The target is a DUF192 domain-containing protein from Paracoccaceae, possibly one domain of a longer chain. Its binding site combines an acidic helix, parts of several strands and loops rich in aromatic residues.

Target sequence: MLCIERPEGPLRLSVEIADTEAERESGLMGRDHLDPGSGMIFVYPGPRTVAFWMHDTPLPLDMLFIDATGRILTIHPDARPYDETPIWSGGPIQYVLEIAGGQAAALGLAPGQRVLPLD

Starting nanobody, numbered sequentially rather than by an antibody scheme: EVQLVESGGGLVKPGGSLRLSCAASGFTFSNYFMAWFRQAPGKEREFVSAINTDGRTFYVDSVKGRFTISRDNAKNSLYLQMNSLRAEDTAVYYCAAFLFSGYNSNADIYWGQGTLVTVSS

The two are predicted to dock like this:
């Protein structure tokens, strides 16, 4: 479970964790469904700059790039299924949250908001 | 040691053209996605264009039809032909290299030092 602090009140999300190299390489590959209020959190051992893509990924996704302090650095909305255009993190991050496409806007998520707990 | 060295930047008037080059060493160039990013003063670094290992190209909407990315694997070189330049194209342009190893996955990014492009009357 994650909590995201928003002006309209805290948001709780149920997330799968990708914190090993193998899990991060798989991501949401082959998933054809992701419930609202669910997602995947990618966890890195330390801050790093990354690029993502939607190779072999049928779900539209919003990607939230989260820095080492747990704050949303950038949001990439509506990553298109199967789109191999690289998606850049915007700077060093330690976490990436992927949720269903459109959910970042629907849930009022924005850069600067704090994500808890991330340990 | 991975090295990426950009060149070809300079001062150009609006509507003009420049060709950027990036010389790469220290890795198997043909196995890597290559990309151009740019960073204007006071702004975040942004994606401009990429070219994958099979030659498929990608562009941000603001440069489509004006910029052309290419690579020469025999020379370990990446290029960006920039035409119809506008003031908003003013930035430091960075060469980037990365290797995806999965599906919905990440890659570490290697960066060059950057080359300055100034578009001004």
């Amino acid at each position: 479970m994650l909590c995201i602090e928003r002006p309209e009140g805290p948001l709780r999300l149920s997330v799968e964790i990708a914190d090993t190299e193998a899990e991060r390489e798989s991501g949401l590959m082959g998933r054809d469904h992701l419930d609202p209020g669910s997602g995947m959190i990618f966890v890195y051992p330390g801050p790093r700059t990354v690029a993502f893509w939607m190779h072999d990924t049928p779900l539209p996704l919003d990607m939230l790039f989260i820095d080492a302090t747990g704050r949303i650095l950038t949001i990439h909305p509506d990553a298109r299924p199967y789109d191999e255009t690289p998606i850049w993190s915007g700077g060093p991050i330690q976490y990436v949250l992927e949720i269903a496409g459109g959910q970042a806007a629907a849930l009022g998520l924005a850069p600067g908001q704090r994500v808890l707990p991330l340990d | 040691e991975v090295q990426l060295v950009e060149s070809g930047g300079g001062l150009v008037k609006p509507g003009g053209s420049l060709r950027l080059s990036c010389a790469a060493s220290g890795f198997t160039f043909s196995n890597y996605f290559m990309a151009w990013f740019r960073q204007a003063p006071g702004k975040e670094r942004e994606f401009v264009s990429a070219i994958n290992t099979d030659g498929r190209t990608f562009y941000v909407d603001s440069v489509k039809g004006r910029f052309t990315i290419s690579r020469d694997n025999a020379k370990n070189s990446l290029y960006l032909q920039m035409n119809s330049l506008r003031a908003e194209d003013t930035a430091v342009y960075y060469c980037a290299a990365f290797l995806f190893s999965g599906y919905n996955s990440n890659a570490d990014i290697y960066w060059g030092q950057g080359t300055l492009v100034t578009v001004s009357s």

The binder's CDR3 reaches from target Glu25 across Ala51, Phe52 and Trp53, while CDR1, CDR2 and the framework meet the target loop from Glu84 to Trp88. All structures and outcomes here are computed, and none is measured. Each round mutates the best design so far, and only predicted improvements carry forward.

Round 1 puts leucine in place of Ile109, a CDR3 residue resting on target Thr49, Val50, Ala51 and Trp88. Relative to the starting design, this makes the predicted interaction neither stronger nor weaker. Leucine keeps only Thr49, and binder Tyr103 rearranges its contacts, perhaps compensating.

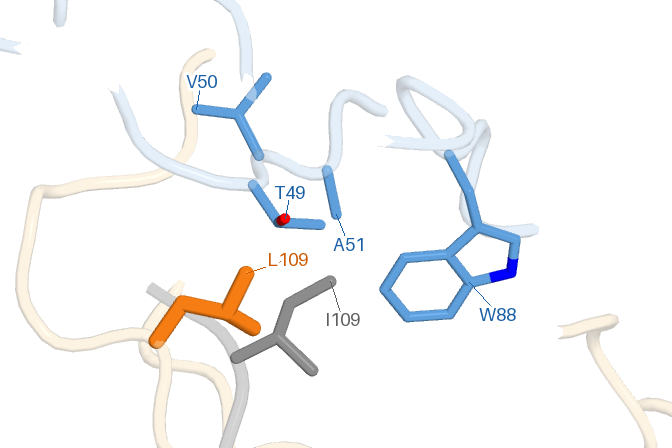
Leucine in place of Ile109 beside target Thr49, Val50, Ala51 and Trp88, with the old side chain gray, the new one orange and the target blue. Each close-up shows one of several predicted models, with close polar atoms joined by dashes; the text follows the consensus of the predictions, so the two can differ.

Round 2 tries threonine in place of Tyr103 and serine in place of Asn104, in CDR3. The tyrosine touches target Glu25, Met29, Trp53, His55 and Asp56; the asparagine hydrogen-bonds to target Leu28 and Glu98. The model expects essentially unaltered binding. Thr103 keeps only Met29, but Ser104 takes over contact with Glu25 and Trp53, which may offset the losses.

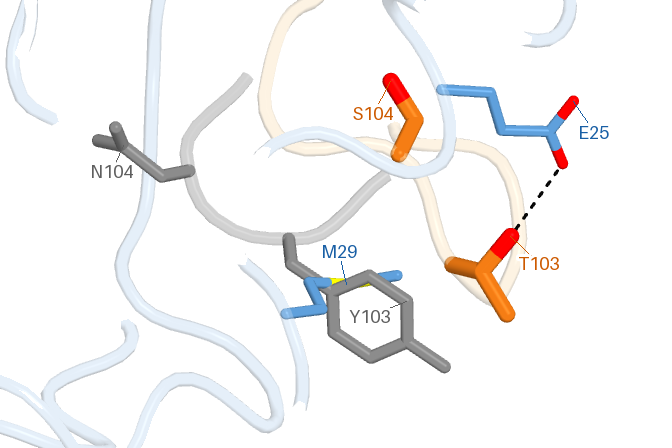
Threonine in place of Tyr103 and serine in place of Asn104, near target Glu25 and Met29.

Round 3 puts arginine in place of Tyr103 alone, removing the ring that lies against target Met29, His55 and Asp56. Predicted binding improves, and this becomes the best design so far. Arginine forms a salt bridge with target Glu98, a hydrogen bond to Thr57 and backbone pairings with Glu25 and Trp53. Either the charge match or the backbone fit could explain the gain.

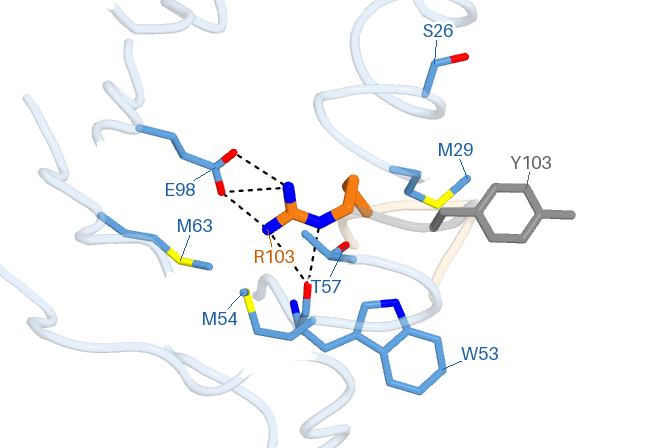
Arginine in place of Tyr103, among target Met29, Trp53, Thr57 and Glu98.

Round 4 combines tyrosine in place of Arg103, the partner of target Glu98, with tryptophan in place of Asn104, which now contacts target Arg24, Tyr44 and Phe52. The pair makes the predicted interaction far weaker, and the binder cannot be placed reliably. Since tyrosine merely restores the starting residue, the bulk of tryptophan probably adds to the damage.

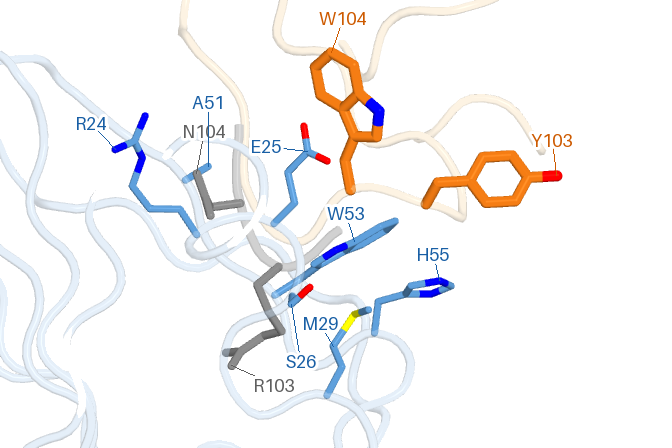
Tyrosine in place of Arg103 and tryptophan in place of Asn104, overlaid on the earlier pose near target Arg24, Glu25 and Trp53.

Round 5 tests serine in place of Arg103, removing the side chain that reaches target Thr57 and Glu98. The model expects about the same binding, so arginine stays. Serine retains the backbone pairings with target Glu25 and Trp53 and adds a hydrogen bond to Arg24, suggesting that backbone fit matters more than the salt bridge.

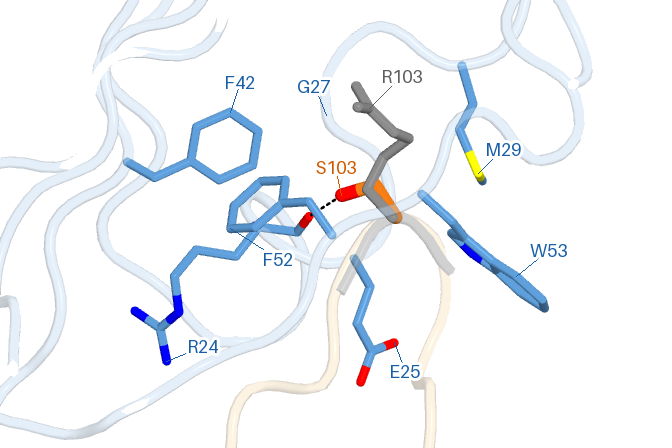
Serine in place of Arg103, near target Arg24, Glu25, Met29 and Trp53.

Round 6 puts leucine in place of Phe58, which covers target Glu84, Thr85 and Pro86 from CDR2, and isoleucine in place of Arg103, beside target Met29. Predicted binding deteriorates sharply, with no dependable docking arrangement. Branched isoleucine may disturb the backbone pairing, but the mutations' effects cannot be separated.

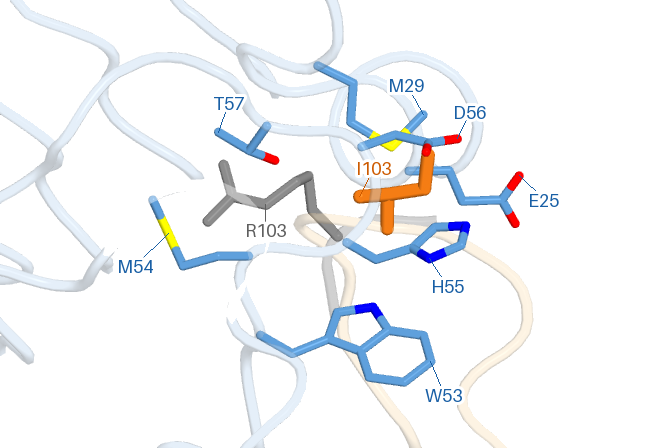
Isoleucine in place of Arg103, overlaid on the earlier pose near target Glu25, Met29 and Trp53.

Round 7 has proline in place of Phe98, which lies on target Ala51 and Pro86, and arginine in place of Ser101, which hydrogen-bonds to target Glu25. These CDR3 mutations make the modelled interaction far weaker. Proline meets target Trp88 instead, and arginine touches Glu25 without the hydrogen bond. Lost aromatic packing and a constrained backbone may both contribute.

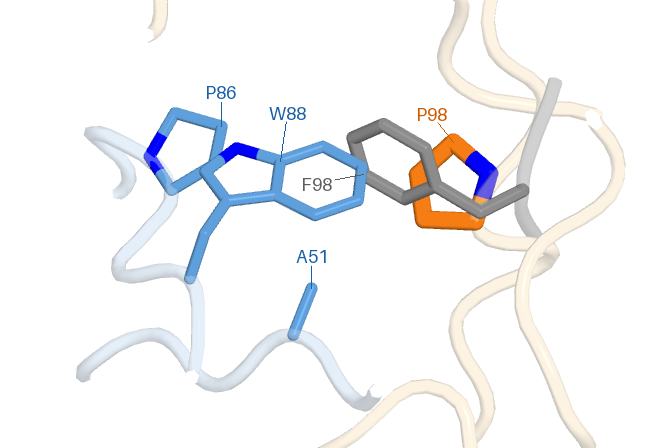
Proline in place of Phe98, with target Ala51, Pro86 and Trp88.

Round 8 puts isoleucine in place of both Arg103 and Asn104, whose polar partners include target Glu98 and Tyr44, respectively. The model expects diminished binding. The binder shifts, Ile103 only grazes the target, and Ile104 moves to target Glu25 and Trp53. The loss of backbone bonds at binder positions 102 and 103 is a plausible cause.

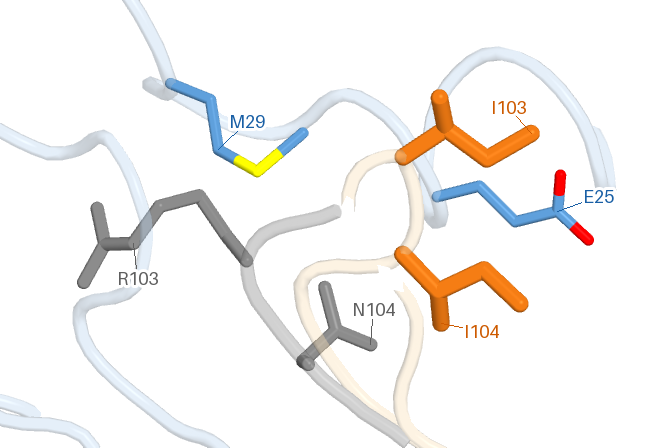
Isoleucine in place of Arg103 and Asn104, near target Glu25 and Met29.

Round 9 pairs arginine in place of Ser101, at target Glu25, with serine in place of Arg103, at target Thr57 and Glu98. Predicted binding deteriorates. Arg101 gains salt bridges to target Glu21 and Glu25, but Ser103 now pairs with the backbone of target His55. Because Ser103 alone is tolerated, Arg101 is the likely culprit, perhaps by pulling the loop out of register.

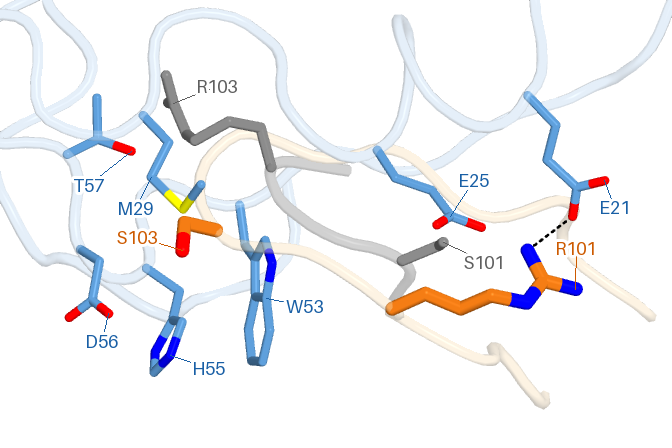
Arginine in place of Ser101 and serine in place of Arg103, near target Glu21, Glu25 and His55.

Round 10 tries glutamate in place of Gly102, whose backbone bonds to target Trp53, and phenylalanine in place of Arg103, which bonds there too. The predicted interaction is neither stronger nor weaker. Both new residues merely brush the target in a shifted pose. Binder Asn104 picks up the Trp53 bond and Ser105 bonds to target Arg24, possibly making up the difference.

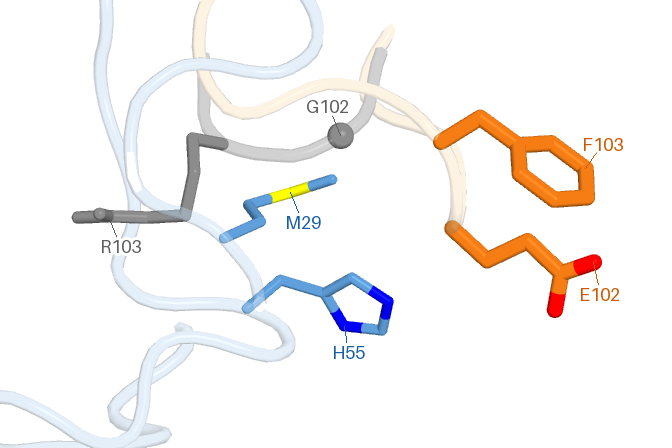
Glutamate in place of Gly102 and phenylalanine in place of Arg103, near target Met29 and His55.

Round 11 puts isoleucine in place of Phe58, over target Glu84 to Pro86, and serine in place of Asn104, which bonds to target Arg24 and Tyr44. The model expects improved binding, and both mutations carry forward. Ile58 touches only target Glu84 and Ser104 only Phe52, while binder Phe37 gains target Pro86. These sparser contacts do not explain the gain, though smaller side chains may seat more easily.

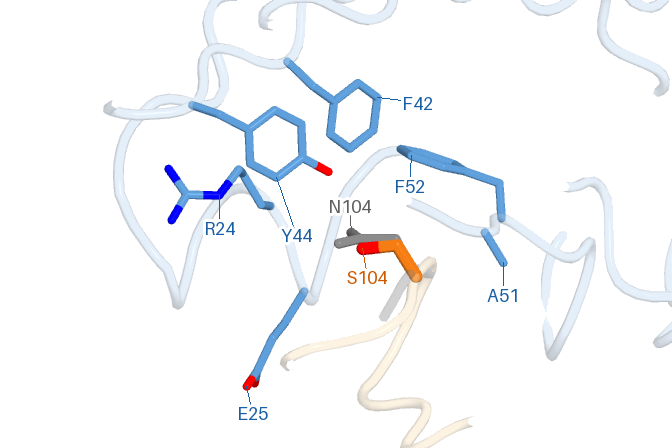
Serine in place of Asn104, near target Arg24, Tyr44 and Phe52.

Round 12 has phenylalanine in place of Ile58, against target Glu84, and aspartate in place of Ser105, a CDR3 residue bonded to the backbone of target Ala51. Computed binding deteriorates. Aspartate keeps those bonds and adds a salt bridge to target Arg48, while Phe58 regains target Thr85. Packing lost by binder Phe37 and Ile109 may outweigh these additions.

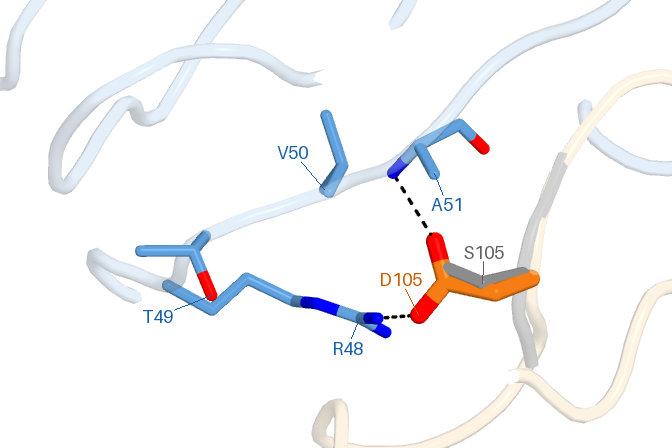
Aspartate in place of Ser105, beside target Arg48 to Ala51.

Round 13 tests threonine in place of Asn52, a CDR2 residue in glancing contact with target Trp53 and Glu84. This makes the predicted interaction far weaker. Threonine finds no lasting partner, and binder Ile58 slips from target Glu84 to Thr85. Such small changes hardly account for the loss; asparagine may help shape CDR2.

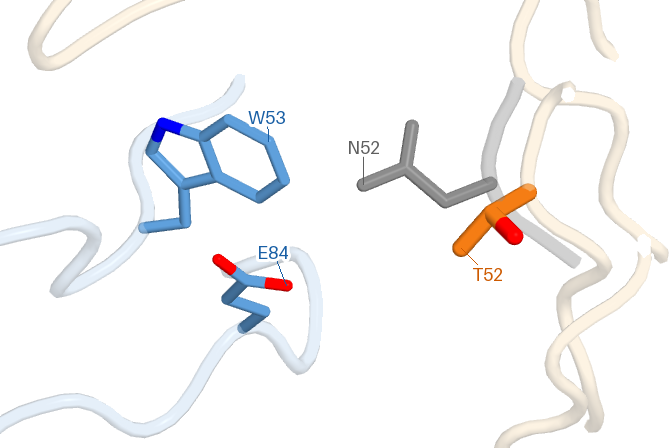
Threonine in place of Asn52, near target Trp53 and Glu84.

Round 14 puts lysine in place of Phe33, which rests on target Trp53 and Pro86 from CDR1, and valine in place of Ser101, bonded to target Glu25. The model expects improved binding, and both are kept. Lysine preserves the packing and bonds to the backbone of target Glu84, binder Asn52 also bonds to Glu84, and valine lies against Glu25. Better anchoring at Glu84 may be the reason, though neither mutation is tested alone.

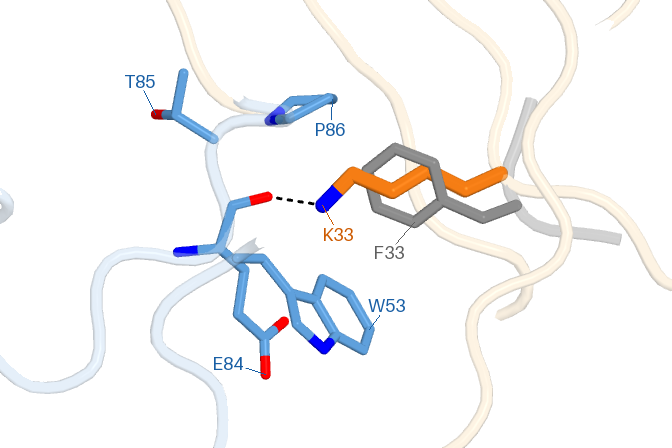
Lysine in place of Phe33, with target Trp53, Glu84, Thr85 and Pro86.

Round 15 tries arginine in place of Val101, on target Glu25, and tryptophan in place of Arg103, which extends to target Glu98. Predicted binding deteriorates greatly, and no trustworthy pose emerges. Such large side chains may crowd the loop out of its site.

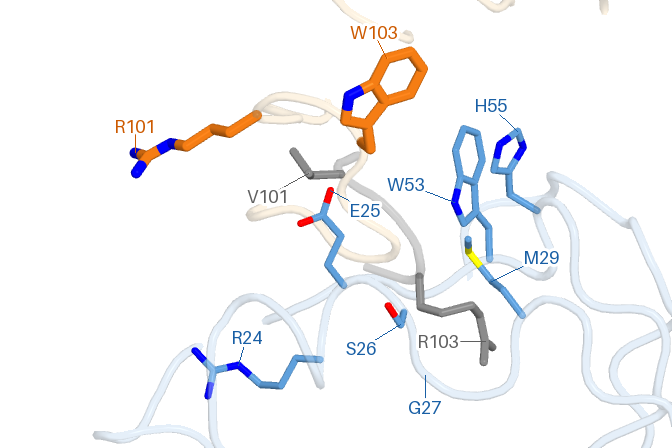
Arginine in place of Val101 and tryptophan in place of Arg103, overlaid on the earlier pose near target Glu25, Met29 and Trp53.

Round 16 combines threonine in place of Arg103, paired with target Glu25 and Trp53, and aspartate in place of Ser105, bonded to target Arg48 and Ala51. Together they make the modelled interaction far weaker, leaving the pose uncertain. Removing a positive charge and adding a negative one may suit this acidic site poorly.

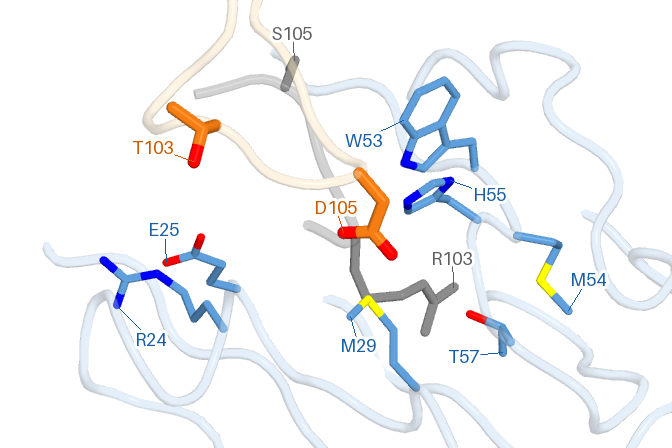
Threonine in place of Arg103 and aspartate in place of Ser105, overlaid on the earlier pose near target Glu25, Trp53 and Thr57.

Round 17 puts tyrosine in place of Val101 and phenylalanine in place of Ser104, which touch target Glu25 and Phe52, respectively. The model expects greatly diminished binding. Tyr101 meets target Glu21 and Glu25, and the Phe104 backbone bonds to target Trp53. The pose shifts and binder Phe100 leaves target Ala51, Phe52 and Pro86, suggesting that the added rings displace the loop.

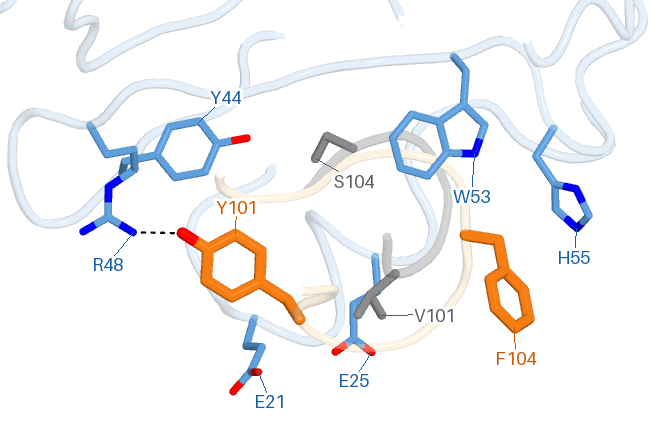
Tyrosine in place of Val101 and phenylalanine in place of Ser104, near target Glu21, Glu25, Tyr44 and Trp53.

The best design overall comes from round 14 and carries Lys33, Ile58, Val101, Arg103 and Ser104. It is predicted to bind far better than the start, with a confidently modelled interface.

Final sequence: EVQLVESGGGLVKPGGSLRLSCAASGFTFSNYKMAWFRQAPGKEREFVSAINTDGRTIYVDSVKGRFTISRDNAKNSLYLQMNSLRAEDTAVYYCAAFLFVGRSSNADIYWGQGTLVTVSS

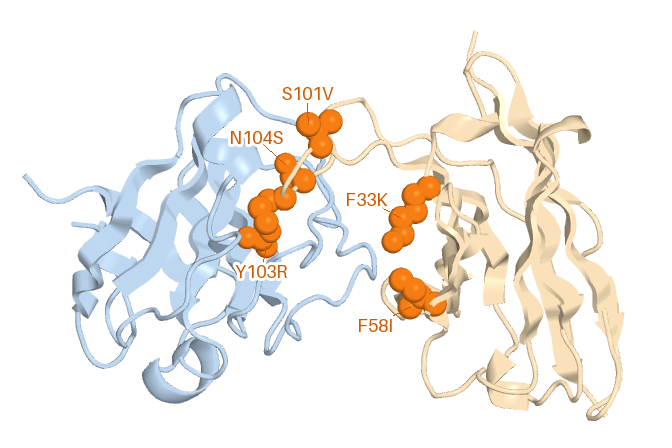
The final complex, with the target pale blue, the binder pale orange and the side chains that differ from the start as orange spheres.

The predictions favor a CDR3 whose backbone, at positions 102, 103 and 105, hydrogen-bonds to target Glu25, Ala51 and Trp53, with binder Phe98 and Phe100 supplying aromatic packing. Arginine suits position 103 and reaches target Glu98, although serine does about as well. Compact residues suit 101 and 104, and serine suits 105. Around target Glu84, the favored binder has Lys33, Asn52 and Arg56 for polar bonds and Ile58 for packing, while framework Phe47 and Trp111 cover target Pro86 and Trp88. The choices at 33, 58, 101 and 104 are supported only as paired mutations.

The predictions disfavor threonine at binder position 52, and combinations containing proline at 98, arginine at 101, isoleucine or tryptophan at 103, aromatic rings at 101 or 104, or aspartate at 105. Added salt bridges do not by themselves improve predicted binding; keeping the loops seated appears to matter more.